The site on this target, a DUF3224 domain-containing protein from Pseudomonadota, poses a problem of mixed chemistry. Its strands and loops set methionines, prolines and aromatic rings among charged and polar groups, so a binder has to cover greasy surface while satisfying the polar atoms it takes out of water. All structures and binding outcomes here are computed, and only experiment could confirm them.

Target sequence: MRPRWLLLTPLALIAAAAAPERTPMHHATGTFEVKMTPEAQGDAPADGLPTSRMAIAKTFIGGMTGTATGTMLAAGTPQPGHPAGYVAIDQFSGSVDGKAGSFLLLHRGTIDKAGGAELSVIIAPDSGTGALEGIAGTFEIKIEGGKHEYDLAYTLPAA

Starting minibinder, 93 residues: SDFFFEFEFGDDILRFNVDDDNILTIKYGDFTVTVRLNDDDTTYFFFFEDSGTYLEITLIRDPDTDDPNYRELIITLHDGDDETTFIFDIKLN

Predicted complex (target, then binder):
Amino acid sequence: MRPRWLLLTPLALIAAAAAPERTPMHHATGTFEVKMTPEAQGDAPADGLPTSRMAIAKTFIGGMTGTATGTMLAAGTPQPGHPAGYVAIDQFSGSVDGKAGSFLLLHRGTIDKAGGAELSVIIAPDSGTGALEGIAGTFEIKIEGGKHEYDLAYTLPAA
Amino acid sequence: SDFFFEFEFGDDILRFNVDDDNILTIKYGDFTVTVRLNDDDTTYFFFFEDSGTYLEITLIRDPDTDDPNYRELIITLHDGDDETTFIFDIKLN
């Protein structure tokens, strides 16, 4: 006699209640100020691209409240017809929507010779601490009227 | 400071000064750059994390004098389709 117990076995597999859940996507928005200070200039060949390393310090107001510090590595010139690229790592410390902790932001920027720019900023996986443990998402920057506006699109593990 | 300058550029005000310690400060909106000027020919590049904004700062010896403390300070800001260049003759302390 196998018929009814076998049907219950597939239903128990459907009820995989042990799978971890995440919150819906949240958006923390506001403004930030940024301060940059050169740390080093790299040597370039006579017809190569210049390089630089810069300290970054940011102060956040709004949904993110706190500071970030880090470093940018860049190559290229800010001239028409000249491509450029940069990477950065900064560490945010403070609160996101009232949750205290820290996490890393990983930045990649490109500027093509026509002046077209692309920027990608992600939260480094597993870099969250405190109440931000397990945070995942992306960070977007928009300049409006001389203000640096941001949108952190993020999720957290479900409580 | 030895000089201070303001200029409207794009949607904001570009401000810069050099102080008595040869520190150049450039402010554009919420963005601030600080650079210690030295007696070597140097170029600094600052990429703003936005679409198409750059800052280039060049410090070179003034070719018209033997005094090593006289410099040309060349500042170029590119903001989207807009670009402007400033050239100053300065004397380092």

Each mutant is compared with the parent sequence, meaning the best design so far. All edits are to the binder.

With Glu49Arg in place, predicted binding falls sharply. In the parent, this loop glutamate forms a salt bridge with target Lys58 and a hydrogen bond with target His107, while lying against the target's Met72, Tyr86, Leu119 and Ile141. The mutant has no reliable binding pose. A longer, positive side chain probably suits neither the space nor the neighboring lysine, and Glu49 stays.

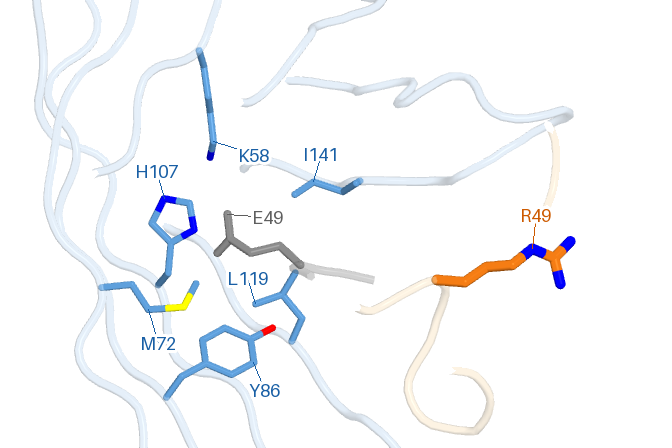
Glu49Arg overlaid on the parent's pose, with the old side chain gray, the new one orange, and target residues including Lys58, Tyr86 and His107 blue. These views use one predicted model apiece and draw its polar contacts as dashes; the text counts only contacts that most of the models share.

Mutant Val33Ile; predicted target binding is roughly preserved. Valine and isoleucine alike only graze target Met36 from the binder's fourth strand, so the extra carbon seems to find little to do. Binder Asp50 loses contact with target Ile143. The edit is not kept.

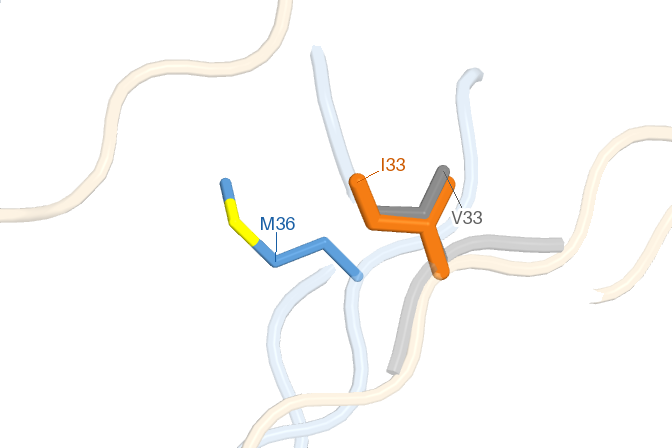
Val33Ile beside target Met36.

For Phe46Tyr, the predicted direction of binding is downward. Phe46, on the binder's fifth strand, rests against target Met36, Thr37, Pro38 and Met54. The mutant cannot be placed with confidence, but a hydroxyl plausibly crowds this largely nonpolar patch or lacks a partner there. Phenylalanine is retained.

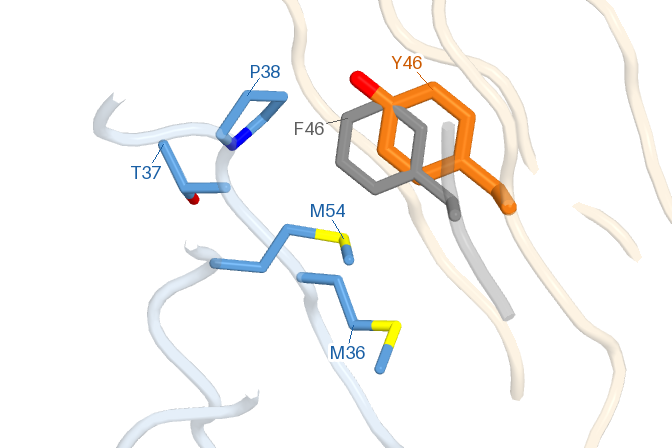
Phe46Tyr with target Met36, Thr37, Pro38 and Met54.

Thr43Tyr + Tyr54Ile + Glu83Tyr leaves the binder's modelled hold far looser than the parent's. Of these strand residues, Thr43 has a backbone hydrogen bond with target Gln41, Tyr54 leans on target Pro78, and Glu83 has no steady partner. No dependable complex emerges after the edits. Losing an aromatic ring against proline may matter, but the three effects cannot be separated, and all three edits are dropped.

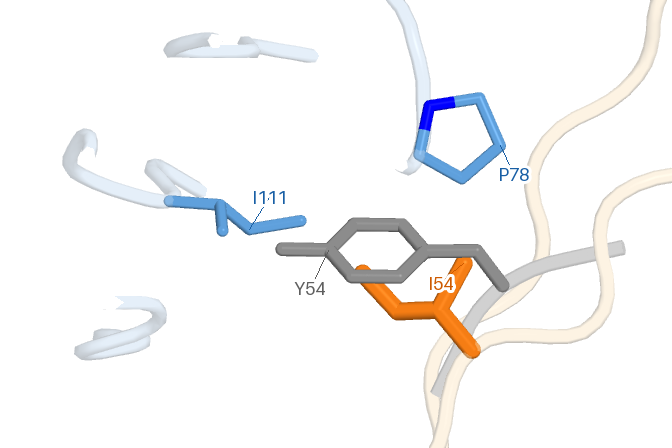
Tyr54Ile overlaid on the parent's pose, near target Pro78 and Ile111.

Predicted affinity after Glu49Gly is greatly reduced. Glycine removes the side chain that reaches target Lys58, His107 and their hydrophobic neighbors, and the binding pose becomes uncertain. Because deleting the side chain also hurts, glutamate seems to contribute more than simply fitting, though added loop flexibility could play a part. The parent stands.

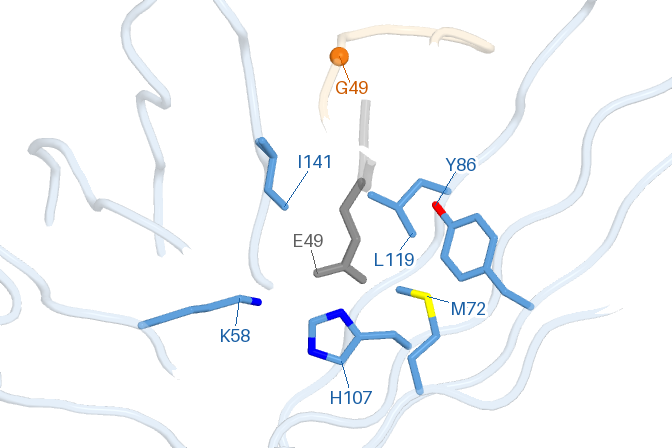
Glu49Gly overlaid on the parent's pose, among target Lys58, Met72, Tyr86 and His107.

With Leu55Lys in place, the binder is predicted to underperform the parent sequence. Leu55, on the binder's sixth strand, makes no steady target contact, and the mutant has no trustworthy pose, so contacts do not explain the loss. A charge here might disturb the binder's own fold. Leucine stays.

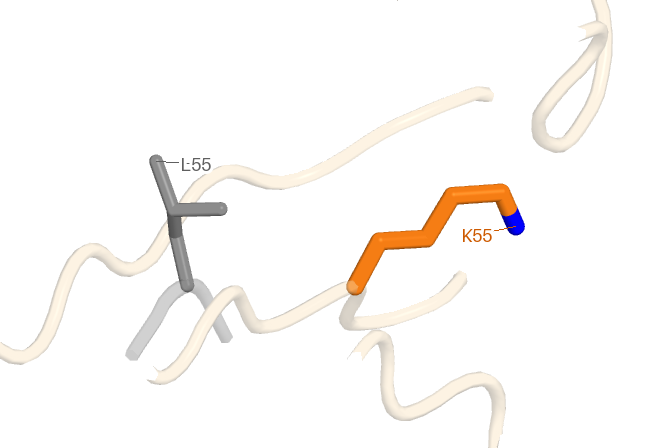
Leu55Lys overlaid on the parent's pose, with no target residue close enough to draw.

With Phe45Arg in place, predicted binding rises. Arginine on the fifth strand keeps the ring's contacts with target Pro50 and Thr77. Elsewhere, binder His78 meets target Gln79, and binder Asp30 loses a backbone hydrogen bond to target Gly146. Arginine's hydrocarbon stem may supply the packing while its tip tolerates water, although the contacts give no clear cause for the gain. This mutant becomes the parent sequence.

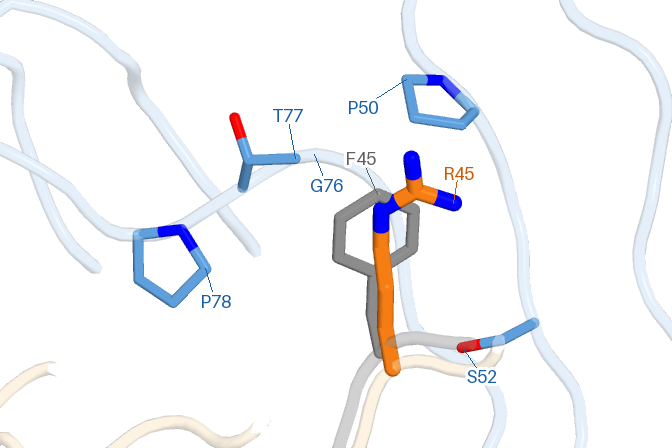
Phe45Arg with target Pro50, Ser52 and Thr77.

Mutant Asp30Glu + Phe47Leu + Asp50Thr; computed target binding is greatly diminished. In the parent, loop residue Asp30 hydrogen-bonds to the backbone of target Val34 and His148, close to the like charge of target Glu33. Binder Phe47 covers target Ala74, Pro78 and Ala84, while binder Asp50 only brushes target Ile143. The mutant's placement is unresolved. Glutamate keeps the charge conflict and leucine offers less surface, but no single edit can be blamed. None is kept.

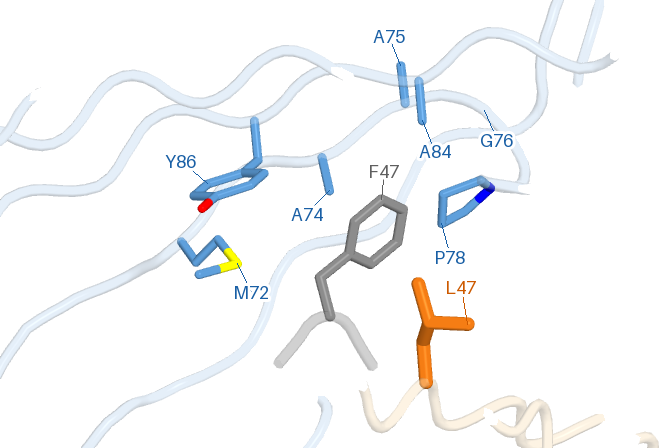
Phe47Leu overlaid on the parent's pose, near target Ala74, Pro78, Ala84 and Tyr86.

For Glu49Ile, modelled binding moves downward. Isoleucine still touches target Tyr86 but gives up the salt bridge to Lys58, the hydrogen bond to His107 and the packing against Met72 and Ile141 on the target. A branched hydrocarbon apparently cannot replace glutamate's reach and polar tip, and the edit is discarded.

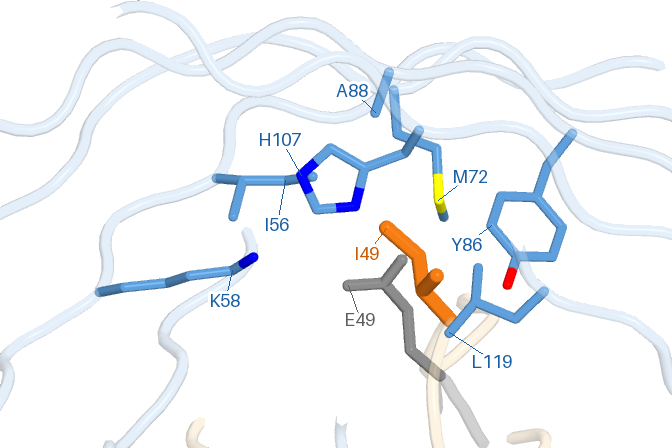
Glu49Ile with target Lys58, Met72, Tyr86 and His107.

Val33Gln leaves the predicted hold on the target much looser. Valine makes only glancing contact with target Met36, which does not account for the mutant's lack of a reliable pose. Since isoleucine is tolerated, a branched, nonpolar residue may support the fourth strand, whose backbone pairs with the target's. Valine remains.

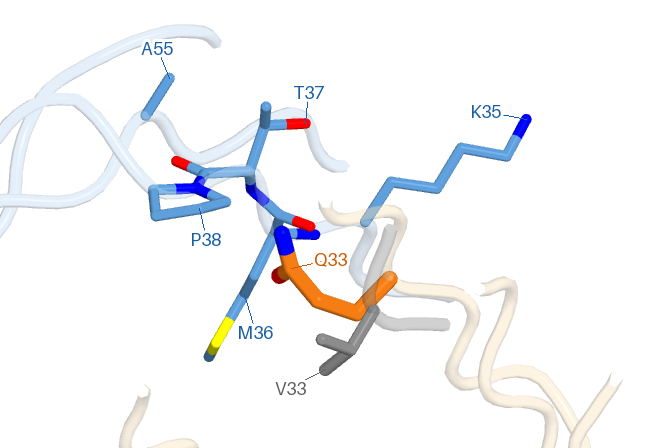
Val33Gln overlaid on the parent's pose, beside target Lys35, Met36, Thr37 and Pro38.

Expected affinity after His78Phe is improved. Histidine on the binder's seventh strand touches only target Gln79, whereas phenylalanine spans target Pro78, Gln79 and Pro80. A nonpolar aromatic face likely suits the proline rings of this loop. Binder Arg45 also gains a backbone hydrogen bond with target Ser52, while binder Glu49 loses contact with target Ile141. Phe78 is carried forward with Arg45.

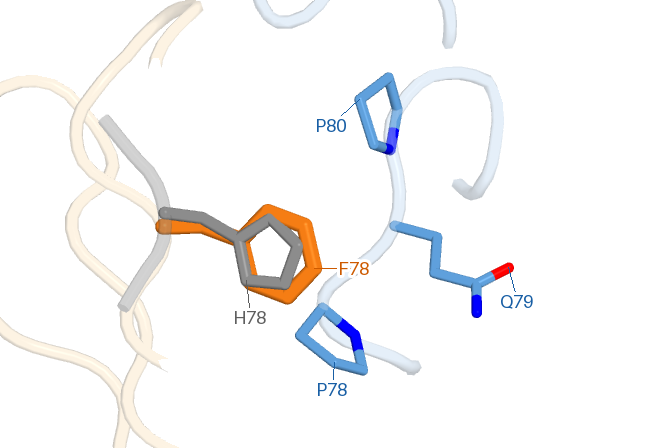
His78Phe with target Pro78, Gln79 and Pro80.

With Asp30Ser + Thr34Glu + Phe48Asp in place, the binder is predicted to outbind the parent sequence. Ser30 removes a negative charge beside target Glu33 and keeps the backbone pairing with target Val34. On the fourth strand, Glu34 keeps its pairing with target Met36 and adds a salt bridge to target Lys35. On the fifth, Asp48 trades packing against target Met36 for a hydrogen bond to target His148.

Nearby, binder Asp50 settles against target Phe32 and Ile141, and binder Phe47 leaves target Ala74 and Ala84. Binder Glu49 gains a hydrogen bond to target Tyr86 but loses its salt bridge, suggesting that this ion pair is dispensable. Better charge matching may explain the gain, though no edit is tested alone. All three enter the parent sequence.

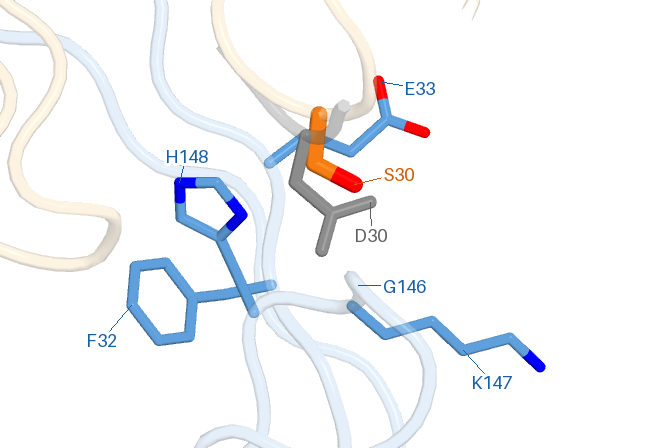
Asp30Ser with target Phe32, Glu33 and His148.

With Phe31Leu + Tyr54Glu + Thr65Ser in place, computed binding falls steeply. Leu31 keeps the fourth strand's contacts with target Val34 and Met36, and binder loop position 65 has no steady contact either way. Tyr54 lies along target Thr77, Pro78 and Gln79, but glutamate reaches only the proline. Hydrogen bonds from binder Arg45 to target Gln41 and from binder Glu83 to target Gln79 also disappear. The lost tyrosine ring is the likeliest cause, and the parent is unchanged.

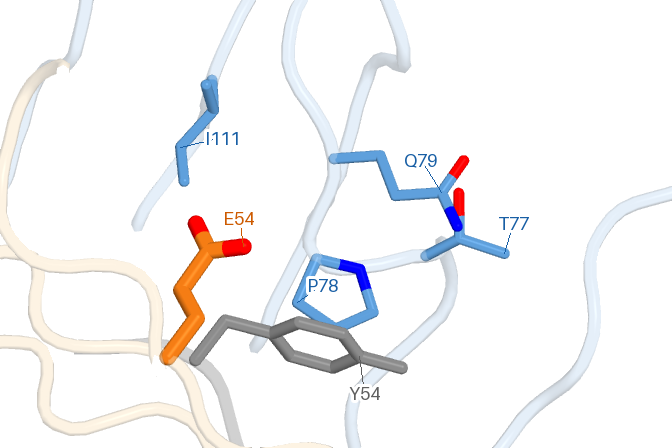
Tyr54Glu with target Thr77, Pro78, Gln79 and Ile111.

Mutant Phe31Leu; modelled target binding is about the same. Leucine covers target Val34 and Met36 as phenylalanine does, while binder Asp48 and Glu49 pick up contacts with target Met36 and Met72, respectively. This points further toward Tyr54Glu in the preceding loss, although Thr65Ser or a combined effect is not excluded. The parent keeps Phe31.

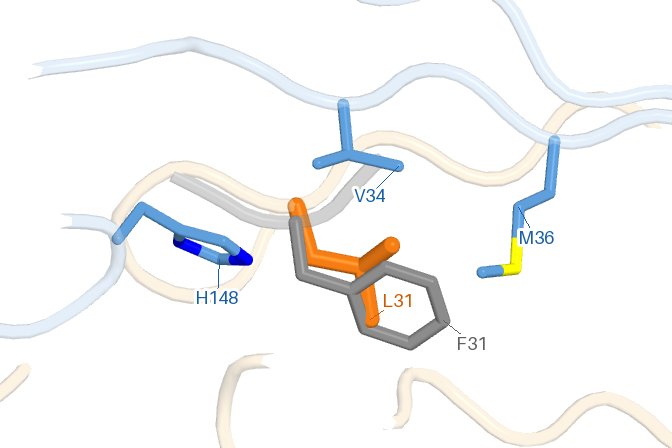
Phe31Leu with target Val34, Met36 and His148.

For Tyr44Trp + Glu49Thr + Phe78Leu, the predicted direction is sharply downward. Trp44 retains the fifth strand's contacts with target Pro38 and Gln41. The shorter Thr49 touches target Tyr86 but loses the hydrogen bonds to it and to target His107, and Leu78 no longer reaches target Pro80. Contacts also shift around binder Ser30, Phe47 and Asp50. The loss fits the other replacements of Glu49, though the accompanying edits may contribute. None is adopted.

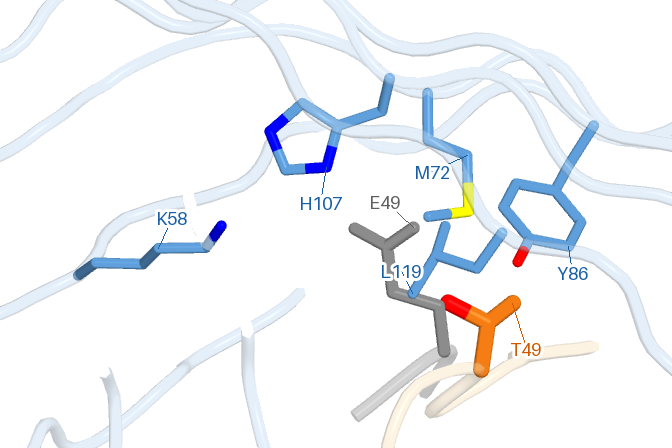
Glu49Thr with target Lys58, Tyr86, His107 and Leu119.

The best design overall carries Asp30Ser + Thr34Glu + Phe45Arg + Phe48Asp + His78Phe. It is predicted to bind far better than the starting design, with a confidently modelled interface.

Final sequence: SDFFFEFEFGDDILRFNVDDDNILTIKYGSFTVEVRLNDDDTTYRFFDEDSGTYLEITLIRDPDTDDPNYRELIITLFDGDDETTFIFDIKLN

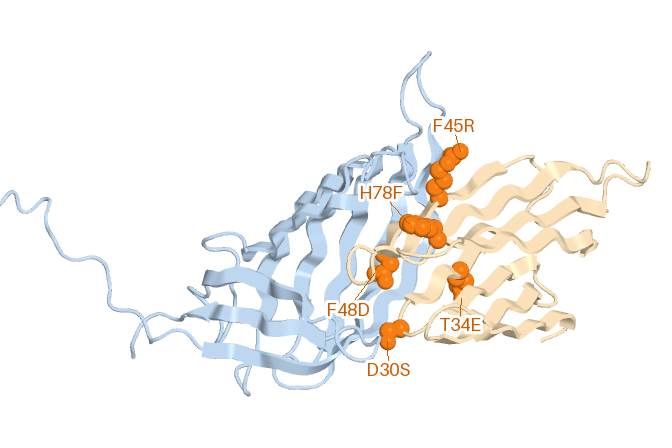
The final complex, with the target pale blue, the binder pale orange, and side chains that differ from the start as orange spheres.

The predictions favor a binder that pairs its backbone at positions 30, 32 and 34 with target Val34 and Met36, with valine or isoleucine at 33 and phenylalanine or leucine at 31. They favor Phe46 against the target's methionine patch, and aromatic rings at binder positions 54 and 78 along the target loop from Thr77 to Pro80. Binder Glu49, hydrogen-bonded to target His107 and Tyr86, is preferred to every replacement tried, and arginine is preferred to phenylalanine at 45. Binder Ser30, Glu34 and Asp48 are favored as a group, facing target Glu33, Lys35 and His148. On the binder, the predictions argue against replacing Glu49, adding a hydroxyl at 46, or placing glutamine at 33 or lysine at 55, and, less certainly, against removing the ring at 54.